The starting design is an 86-residue minibinder that lays two helices against a STAS domain-containing protein from Phycisphaerae. None of these binders has been made or tested, and every structure and binding effect described here is a prediction.

Target sequence: MTSHPFDQNMDQAIESTTFGDVSIVGFQTGSLLDESLVRALESTALNAAVTVDRPKLIVDFEGVVHLTSAALGALLTIRREVEGRQGILILASLSPAIDEVFDIACLRPVFAFAANRSAAIDLCQA

Starting design: NDEEELEEERKELKKKLKEYREEIEGVREDIIRYLELDDADDDDDDDDDDDDDDDEKEELEKKLKQSLRIFDKFFYYFFQLHRMQQ

Co-folded model of the target and the binder:
Amino acid sequence: MTSHPFDQNMDQAIESTTFGDVSIVGFQTGSLLDESLVRALESTALNAAVTVDRPKLIVDFEGVVHLTSAALGALLTIRREVEGRQGILILASLSPAIDEVFDIACLRPVFAFAANRSAAIDLCQA
Amino acid sequence: NDEEELEEERKELKKKLKEYREEIEGVREDIIRYLELDDADDDDDDDDDDDDDDDEKEELEKKLKQSLRIFDKFFYYFFQLHRMQQ
Repeated sequence: MTSHPFDQNMDQAIESTTFGDVSIVGFQTGSLLDESLVRALESTALNAAVTVDRPKLIVDFEGVVHLTSAALGALLTIRREVEGRQGILILASLSPAIDEVFDIACLRPVFAFAANRSAAIDLCQA
Repeated sequence: NDEEELEEERKELKKKLKEYREEIEGVREDIIRYLELDDADDDDDDDDDDDDDDDEKEELEKKLKQSLRIFDKFFYYFFQLHRMQQ
């Protein structure tokens, strides 16, 4: 929870941190099934993206075992804002099941992916 | 007998997954249009309409999120089937 006291009343399930100029949004454990978690993801990621030019943003799916349409919608909104600012959005650490979902649903061209947080950081720096 | 019930459940899940996959292809095209259309419209139509931009974004996002609801059924059946194959 590095988004911090000024973001008070944030859902504790969303974790935010930075590595250099890269913003990283992650989850403790659980799923993106409820409305408040999805709103927290979207708000946290958009706030990180709109504060800089060419934002570098990673959404780290470590510990996420389920995907919902609400989460997908939030990710698309985030992608649109990040790309509109000529930045990069990377989805990292997808479990094999979630990775396969993106493949079978033909959504892999919609996003950029990395195997883990470290690989995602490398992609942001390339 | 329990094994026969699990096998029928797997068959039903695969059938549902195939049905929803076909519908998802249409929504995927809507996703691509949403992402590309916004870029194109901002270049050409961005002459002076400031207040309409906020309302238009909200309406487009609302329509997209409604179209995405088909993914909830797809994800439900996919993760159920995936768990059974563990």

The binder's first helix runs past target Ile104, Ala105, Cys106 and Val110, and its Asp38 forms a salt bridge with target Arg80. On the second helix, Leu64 and Leu68 rest against target Leu76, and Asp72 hydrogen-bonds to target Ser69. Binder Phe75, Phe78 and Phe79 cover a largely nonpolar patch around target Ala97 and Val101. Each round edits the template, meaning the best design so far, and is compared with it.

Round 1 makes the edit L35I, and the design is predicted to bind more tightly. On the first helix, Leu35 lay against target Leu76 and Arg79, whereas Ile35, just as nonpolar but branched nearer the backbone, meets target Val110. Binder Arg28 gains a hydrogen bond to the backbone of target Ile104, binder Lys65 gains one to target Thr77, and binder Ile32 reaches target Cys106, while binder Arg21 and Ile31 lose packing. The benefit may therefore come from a resettling of the interface. This design becomes the template.

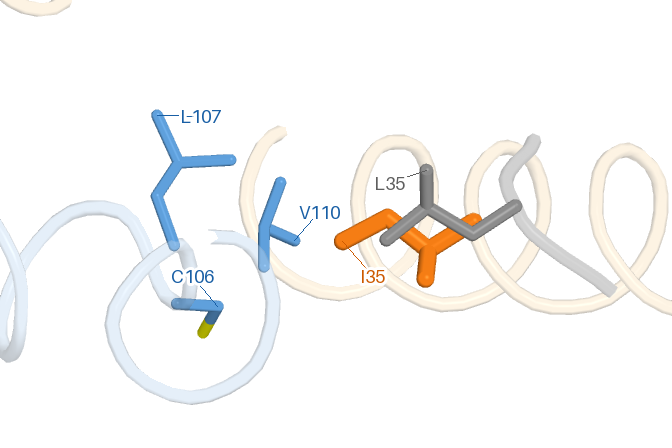
L35I near target Cys106, Leu107 and Val110, with the old side chain in gray (laid onto the new pose), the new one in orange and the target's residues in blue. In every panel, a dashed line is a polar contact in that particular model; a bond that most other predictions lack is treated as absent in the text.

Round 2 combines I31S, Y34F and Q66E, and ranks far lower. Binder Ile31 only grazed the target, while Ser31 hydrogen-bonds to the backbone of target Ala105 and touches target Cys106. Removing the hydroxyl of binder Tyr34 trades a hydrogen bond to target Arg80 for packing against target Leu76 and Val110. Binder position 66 makes no lasting contact in either form. The lost hydrogen bond could matter, but these edits cannot be judged separately here.

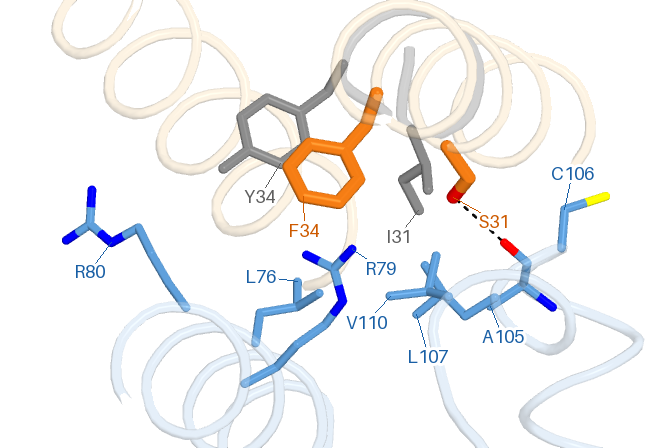
I31S and Y34F with target Leu76, Arg79, Arg80, Ala105, Cys106 and Val110.

With E61V, F71L and Y76F, round 3 is expected to give a much weaker binder. All three lie on the second helix. The smaller Leu71 keeps target Ala105 but gives up target Ile104, and binder positions 61 and 76 make at most glancing contact before or after. Binder Ile32 also leaves target Cys106. These modest losses do not clearly account for so large a drop.

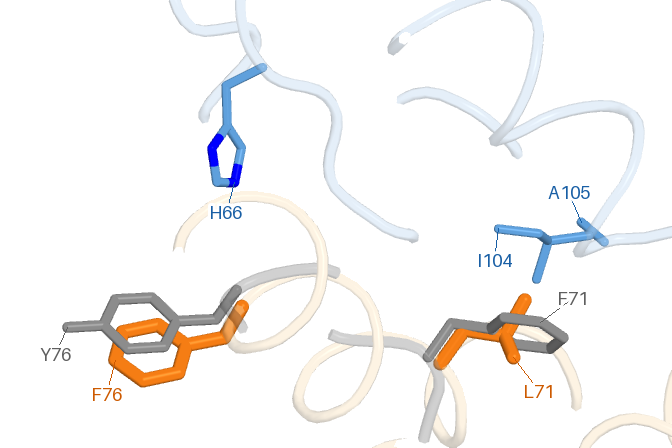
F71L and Y76F with target His66, Ile104 and Ala105.

Round 4 tries I31S alone, and the result is far inferior by the score. Binder Ser31 again bonds to the backbone of target Ala105, and binder Tyr34 gains a hydrogen bond to target Arg79, but binder Ile32 loses target Cys106. New hydrogen bonds are no guarantee of improvement, since polar groups must shed water to form them. In this template they apparently fail to repay what is lost.

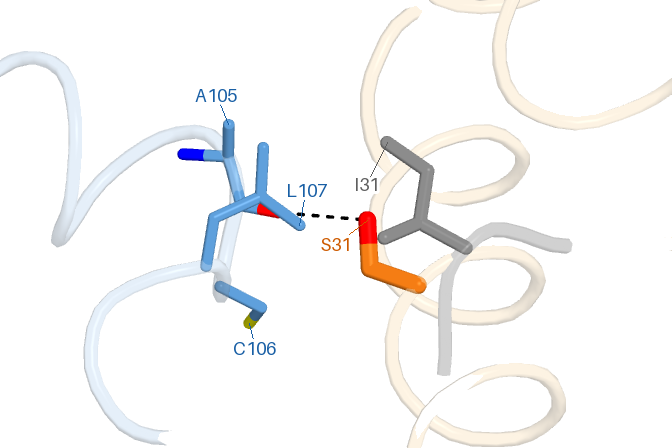
I31S beside target Ala105, Cys106 and Leu107.

R28Q, Y34W and F75L, the edits of round 5, give a design predicted to bind more weakly. Binder Gln28 preserves the arginine's bond to the backbone of target Ile104 and its contact with target Cys106. Binder Trp34 leans on target Leu76 but has no bond to target Arg80. At binder position 75, leucine retains target Val101 and adds Thr68, while losing target Leu72 and Ile104. Poorer coverage of that nonpolar surface is one plausible cost.

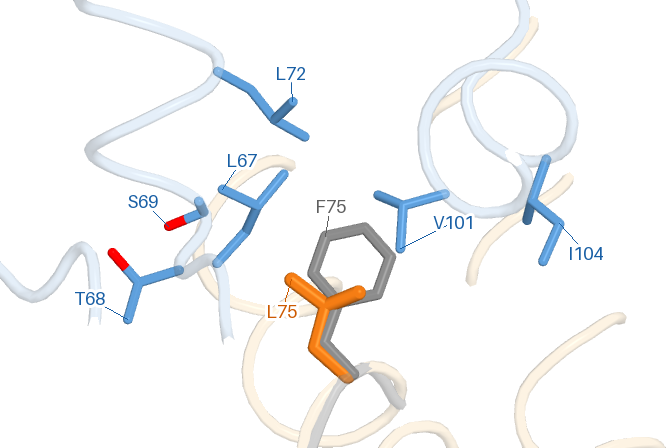
F75L among target Thr68, Leu72, Val101 and Ile104.

Round 6 brings Y34D, K65T and D72Q, and the design ranks much lower. The edits replace the binder residues that hydrogen-bond to target Arg80, Thr77 and Ser69, respectively. No reliable bound arrangement emerges, so the new side chains cannot be assigned contacts. Disturbing these polar anchors together may be more than the interface tolerates.

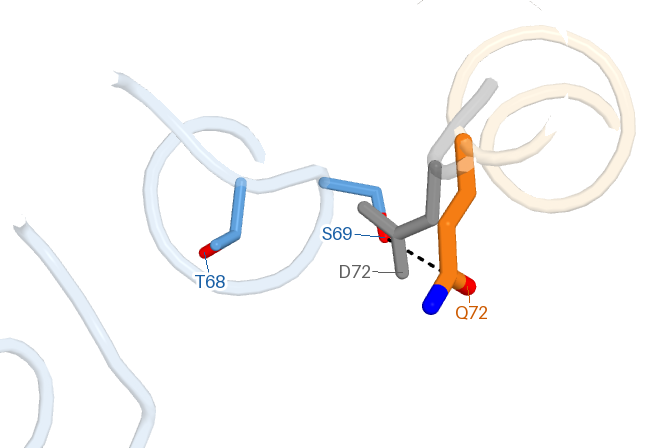
D72Q with target Thr68 and Ser69.

Round 7 joins I31S, F71L and F74Y, and is expected to yield a stronger binder. Binder Ser31 makes its bond to the backbone of target Ala105, Leu71 keeps only target Ala105, and Tyr74 sits on target Ile104 as the phenylalanine did. Binder Ile24 now reaches target Ile104 too, and binder Tyr34 gains a bond to target Arg79 and packing on Val110.

I31S was harmful alone, so its effect evidently depends on its neighbors. Perhaps smaller side chains at binder positions 31 and 71 let the helices settle together around target Ala105. F74Y could also be responsible, but it has not been tried alone. All three edits enter the template.

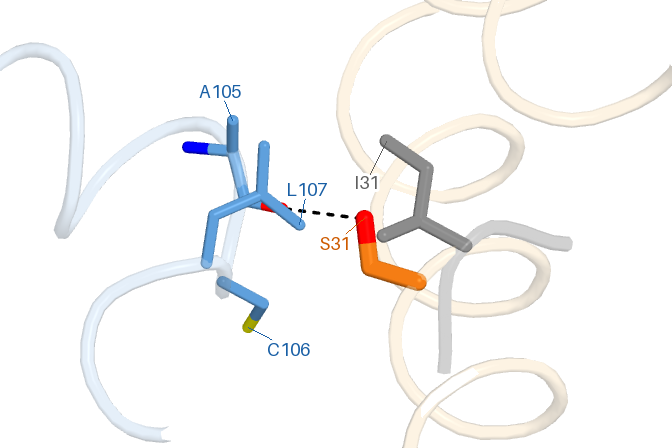
I31S with target Ala105, Cys106 and Leu107.

The single edit K65G in round 8 is inferior by the score. Binder Lys65 laid its long chain across target Gly73 and Leu76 and hydrogen-bonded to target Thr77. Glycine has no side chain to do either, and it also tends to destabilize helices. Binder Ile24 and Tyr34 lose packing as well, suggesting that the lysine helps seat the whole binder.

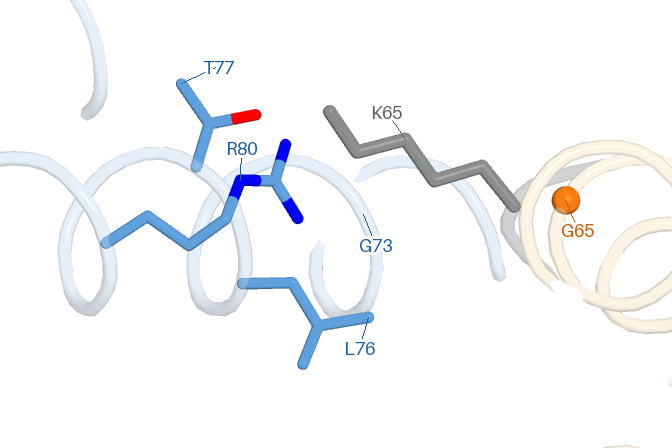
K65G opposite target Gly73, Leu76, Thr77 and Arg80.

Round 9, with R28V, D38R and F75M, is predicted to bind far more weakly. Binder Val28 still touches target Cys106, but its side chain cannot replace the arginine's bonds to the backbone of target Asp103 and Ile104. Binder Asp38 was by now paired with target Arg79. Arg38 puts a like charge there instead, though it bonds to the backbone of target Pro109 and Val110. Binder Met75 shifts from target Leu72 toward Leu67 and Ser69, and binder Leu68 loses target Leu107. Charge repulsion and the lost bonds are both likely contributors.

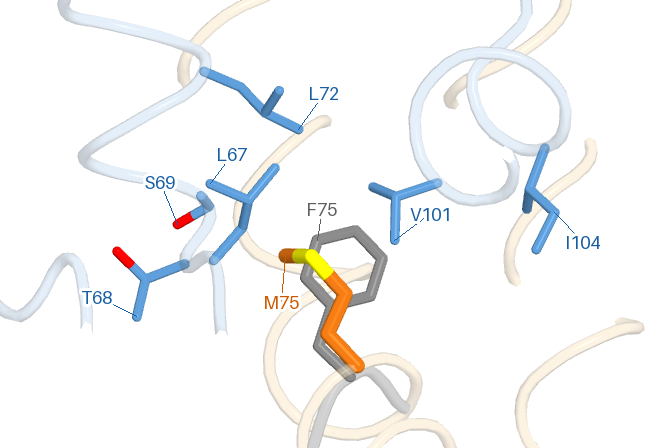
F75M among target Leu67, Thr68, Ser69, Leu72 and Val101.

Round 10 pairs R28H with D72N and ranks lower. The shorter His28 keeps the bond to the backbone of target Ile104 but misses Asp103. Binder Asn72 retains the hydrogen bonds to target Ser69, with less packing and no charge, and binder Ile24 slips off target Ile104. Either edit may weaken the predicted binding while preserving much of the geometry.

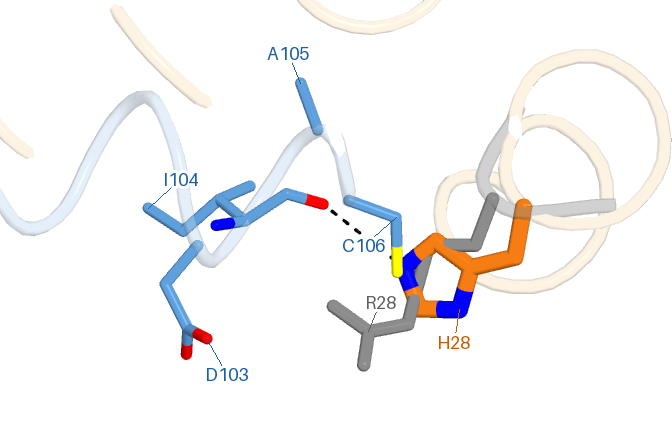
R28H beside target Asp103, Ile104, Ala105 and Cys106.

After E61S, L68A and D72E in round 11, the design is expected to be a far weaker binder. In the template, Glu61 forms a salt bridge with target Arg80, Leu68 fills the space by target Leu72 and Leu107, and Asp72 holds target Ser69. The edits remove a charge, shrink a nonpolar side chain and lengthen a polar anchor. The resulting placement is too uncertain to show which matters most.

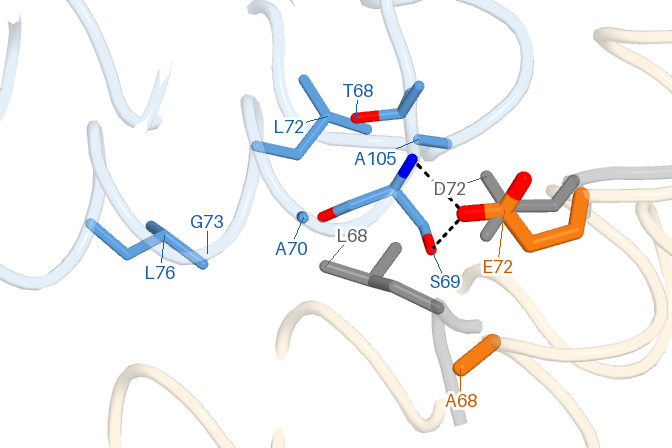
D72E and L68A with target Thr68, Ser69, Leu72, Gly73, Leu76 and Ala105.

Round 12 changes one residue, I24H, and ranks far below the template. Binder Ile24 rested on target Ile104, whereas histidine finds no stable contact. One helical turn away, binder Arg28 loses its bonds to the backbone of target Asp103 and Ile104. A bulkier, more polar ring seems to unsettle this stretch of the first helix.

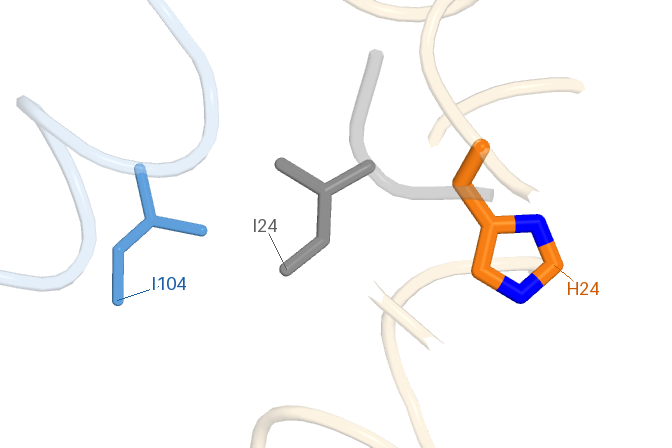
I24H beside target Ile104.

L64D, R69K and L71F make round 13 much inferior by the score, and no dependable pose is found. Binder Leu64 covered target Leu76, a poor partner for a charged aspartate. Binder Arg69 only brushed target Ser69. Phe71 restores a ring that earlier templates accommodated near target Ala105, although it may fit differently now.

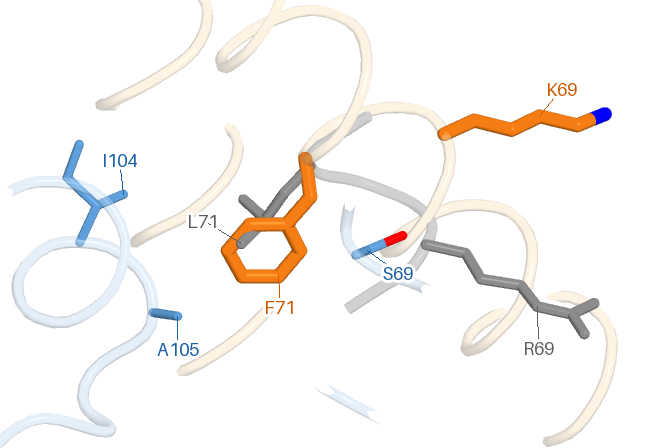
L71F and R69K with target Ser69, Ile104 and Ala105.

Round 14 applies I24V, L64Q and L71F, and is predicted to bind much more weakly. The edits affect the binder residues facing target Ile104, Leu76 and Ala105, and again the complex cannot be placed with confidence. This round and the previous one share a polar residue at binder position 64 and the return of Phe71, so both are suspects.

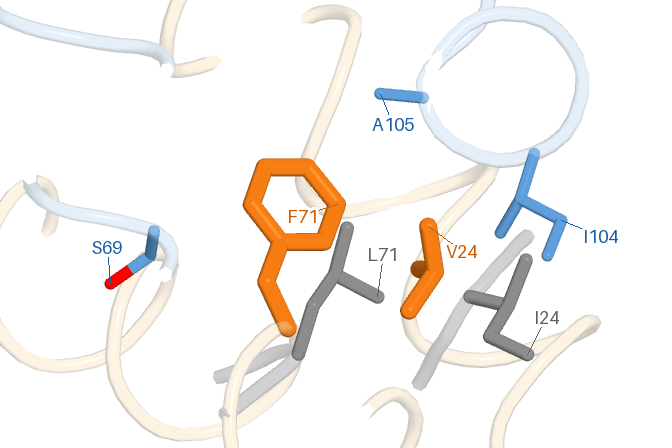
L71F and I24V with target Ser69, Ile104 and Ala105.

In round 15, R28H, I35L and F79R rank far lower. Binder Phe79 nestled among target His66, Leu67, Ala97, Ile98 and Val101, but Arg79 keeps only His66, probably because its charge suits that greasy patch poorly. Binder His28 has no bonds to the target backbone, and binder Leu35 keeps target Val110 but loses Pro109. Binder Ser31 and Tyr34 lose their hydrogen bonds too, so the damage spans both helices.

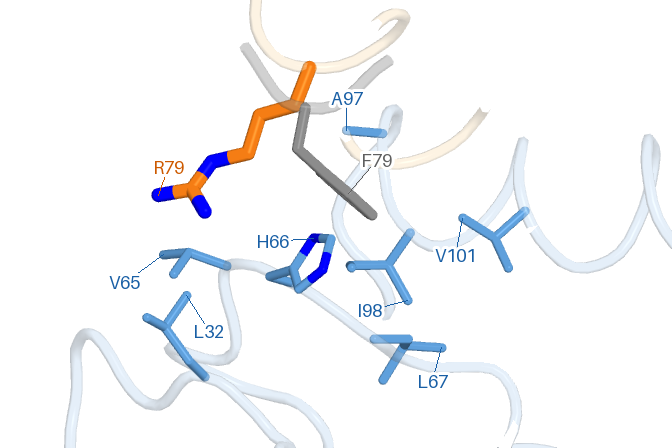
F79R among target His66, Leu67, Ala97, Ile98 and Val101.

Round 16 combines I24V and R69K, and the design is superior by the score. The smaller Val24 only skims target Ile104, while binder Arg28 now packs against that residue and keeps its backbone bonds. Binder Lys69, like the arginine before it, hardly meets target Ser69. Valine may leave room for Arg28 where histidine disrupted it, though the two edits are not separated. Both earlier appeared in lower-ranking designs, which points further to the changes at binder positions 64 and 71 in those rounds. Both are kept.

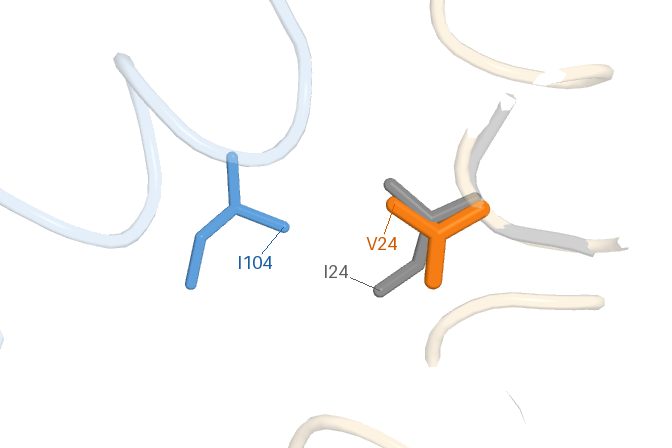
I24V beside target Ile104.

This design is the best overall. It carries I24V, I31S, L35I, R69K, F71L and F74Y, has a confidently modelled interface, and is predicted to bind far more tightly than the start.

Final design: NDEEELEEERKELKKKLKEYREEVEGVREDSIRYIELDDADDDDDDDDDDDDDDDEKEELEKKLKQSLKILDKYFYYFFQLHRMQQ

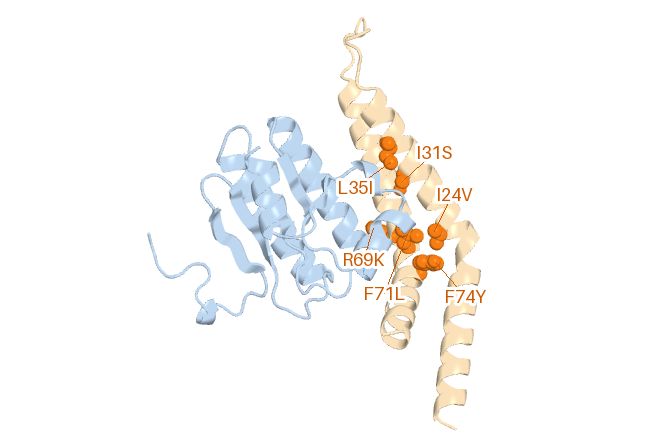
The final complex, with the target in pale blue, the binder in pale orange and the side chains that differ from the start as orange spheres.

Against this target, the predictions favor a nonpolar second helix with well-placed polar anchors, although much of the evidence comes from combined edits. Binder Phe75, Phe78 and Phe79 cover the patch around target Ala97, Val101 and Ile104, while binder Leu64 and Leu68 cover target Leu76, Leu72 and Leu107. Around them, the favored residues are Asp72 for target Ser69, a long Lys65 for target Thr77, and acidic Asp38 and Glu61 for target Arg79 and Arg80.

On the first helix, the predictions favor Arg28 for the backbone of target Asp103 and Ile104, a compact nonpolar residue at position 24, Tyr34 for target Arg79, and isoleucine at position 35 for target Val110. Binder Ser31 is favored only in the company of Leu71 and Tyr74. They argue against histidine at binder position 24, glycine at 65, a positive charge facing target Arg79, and polar or undersized side chains on the target's nonpolar patches.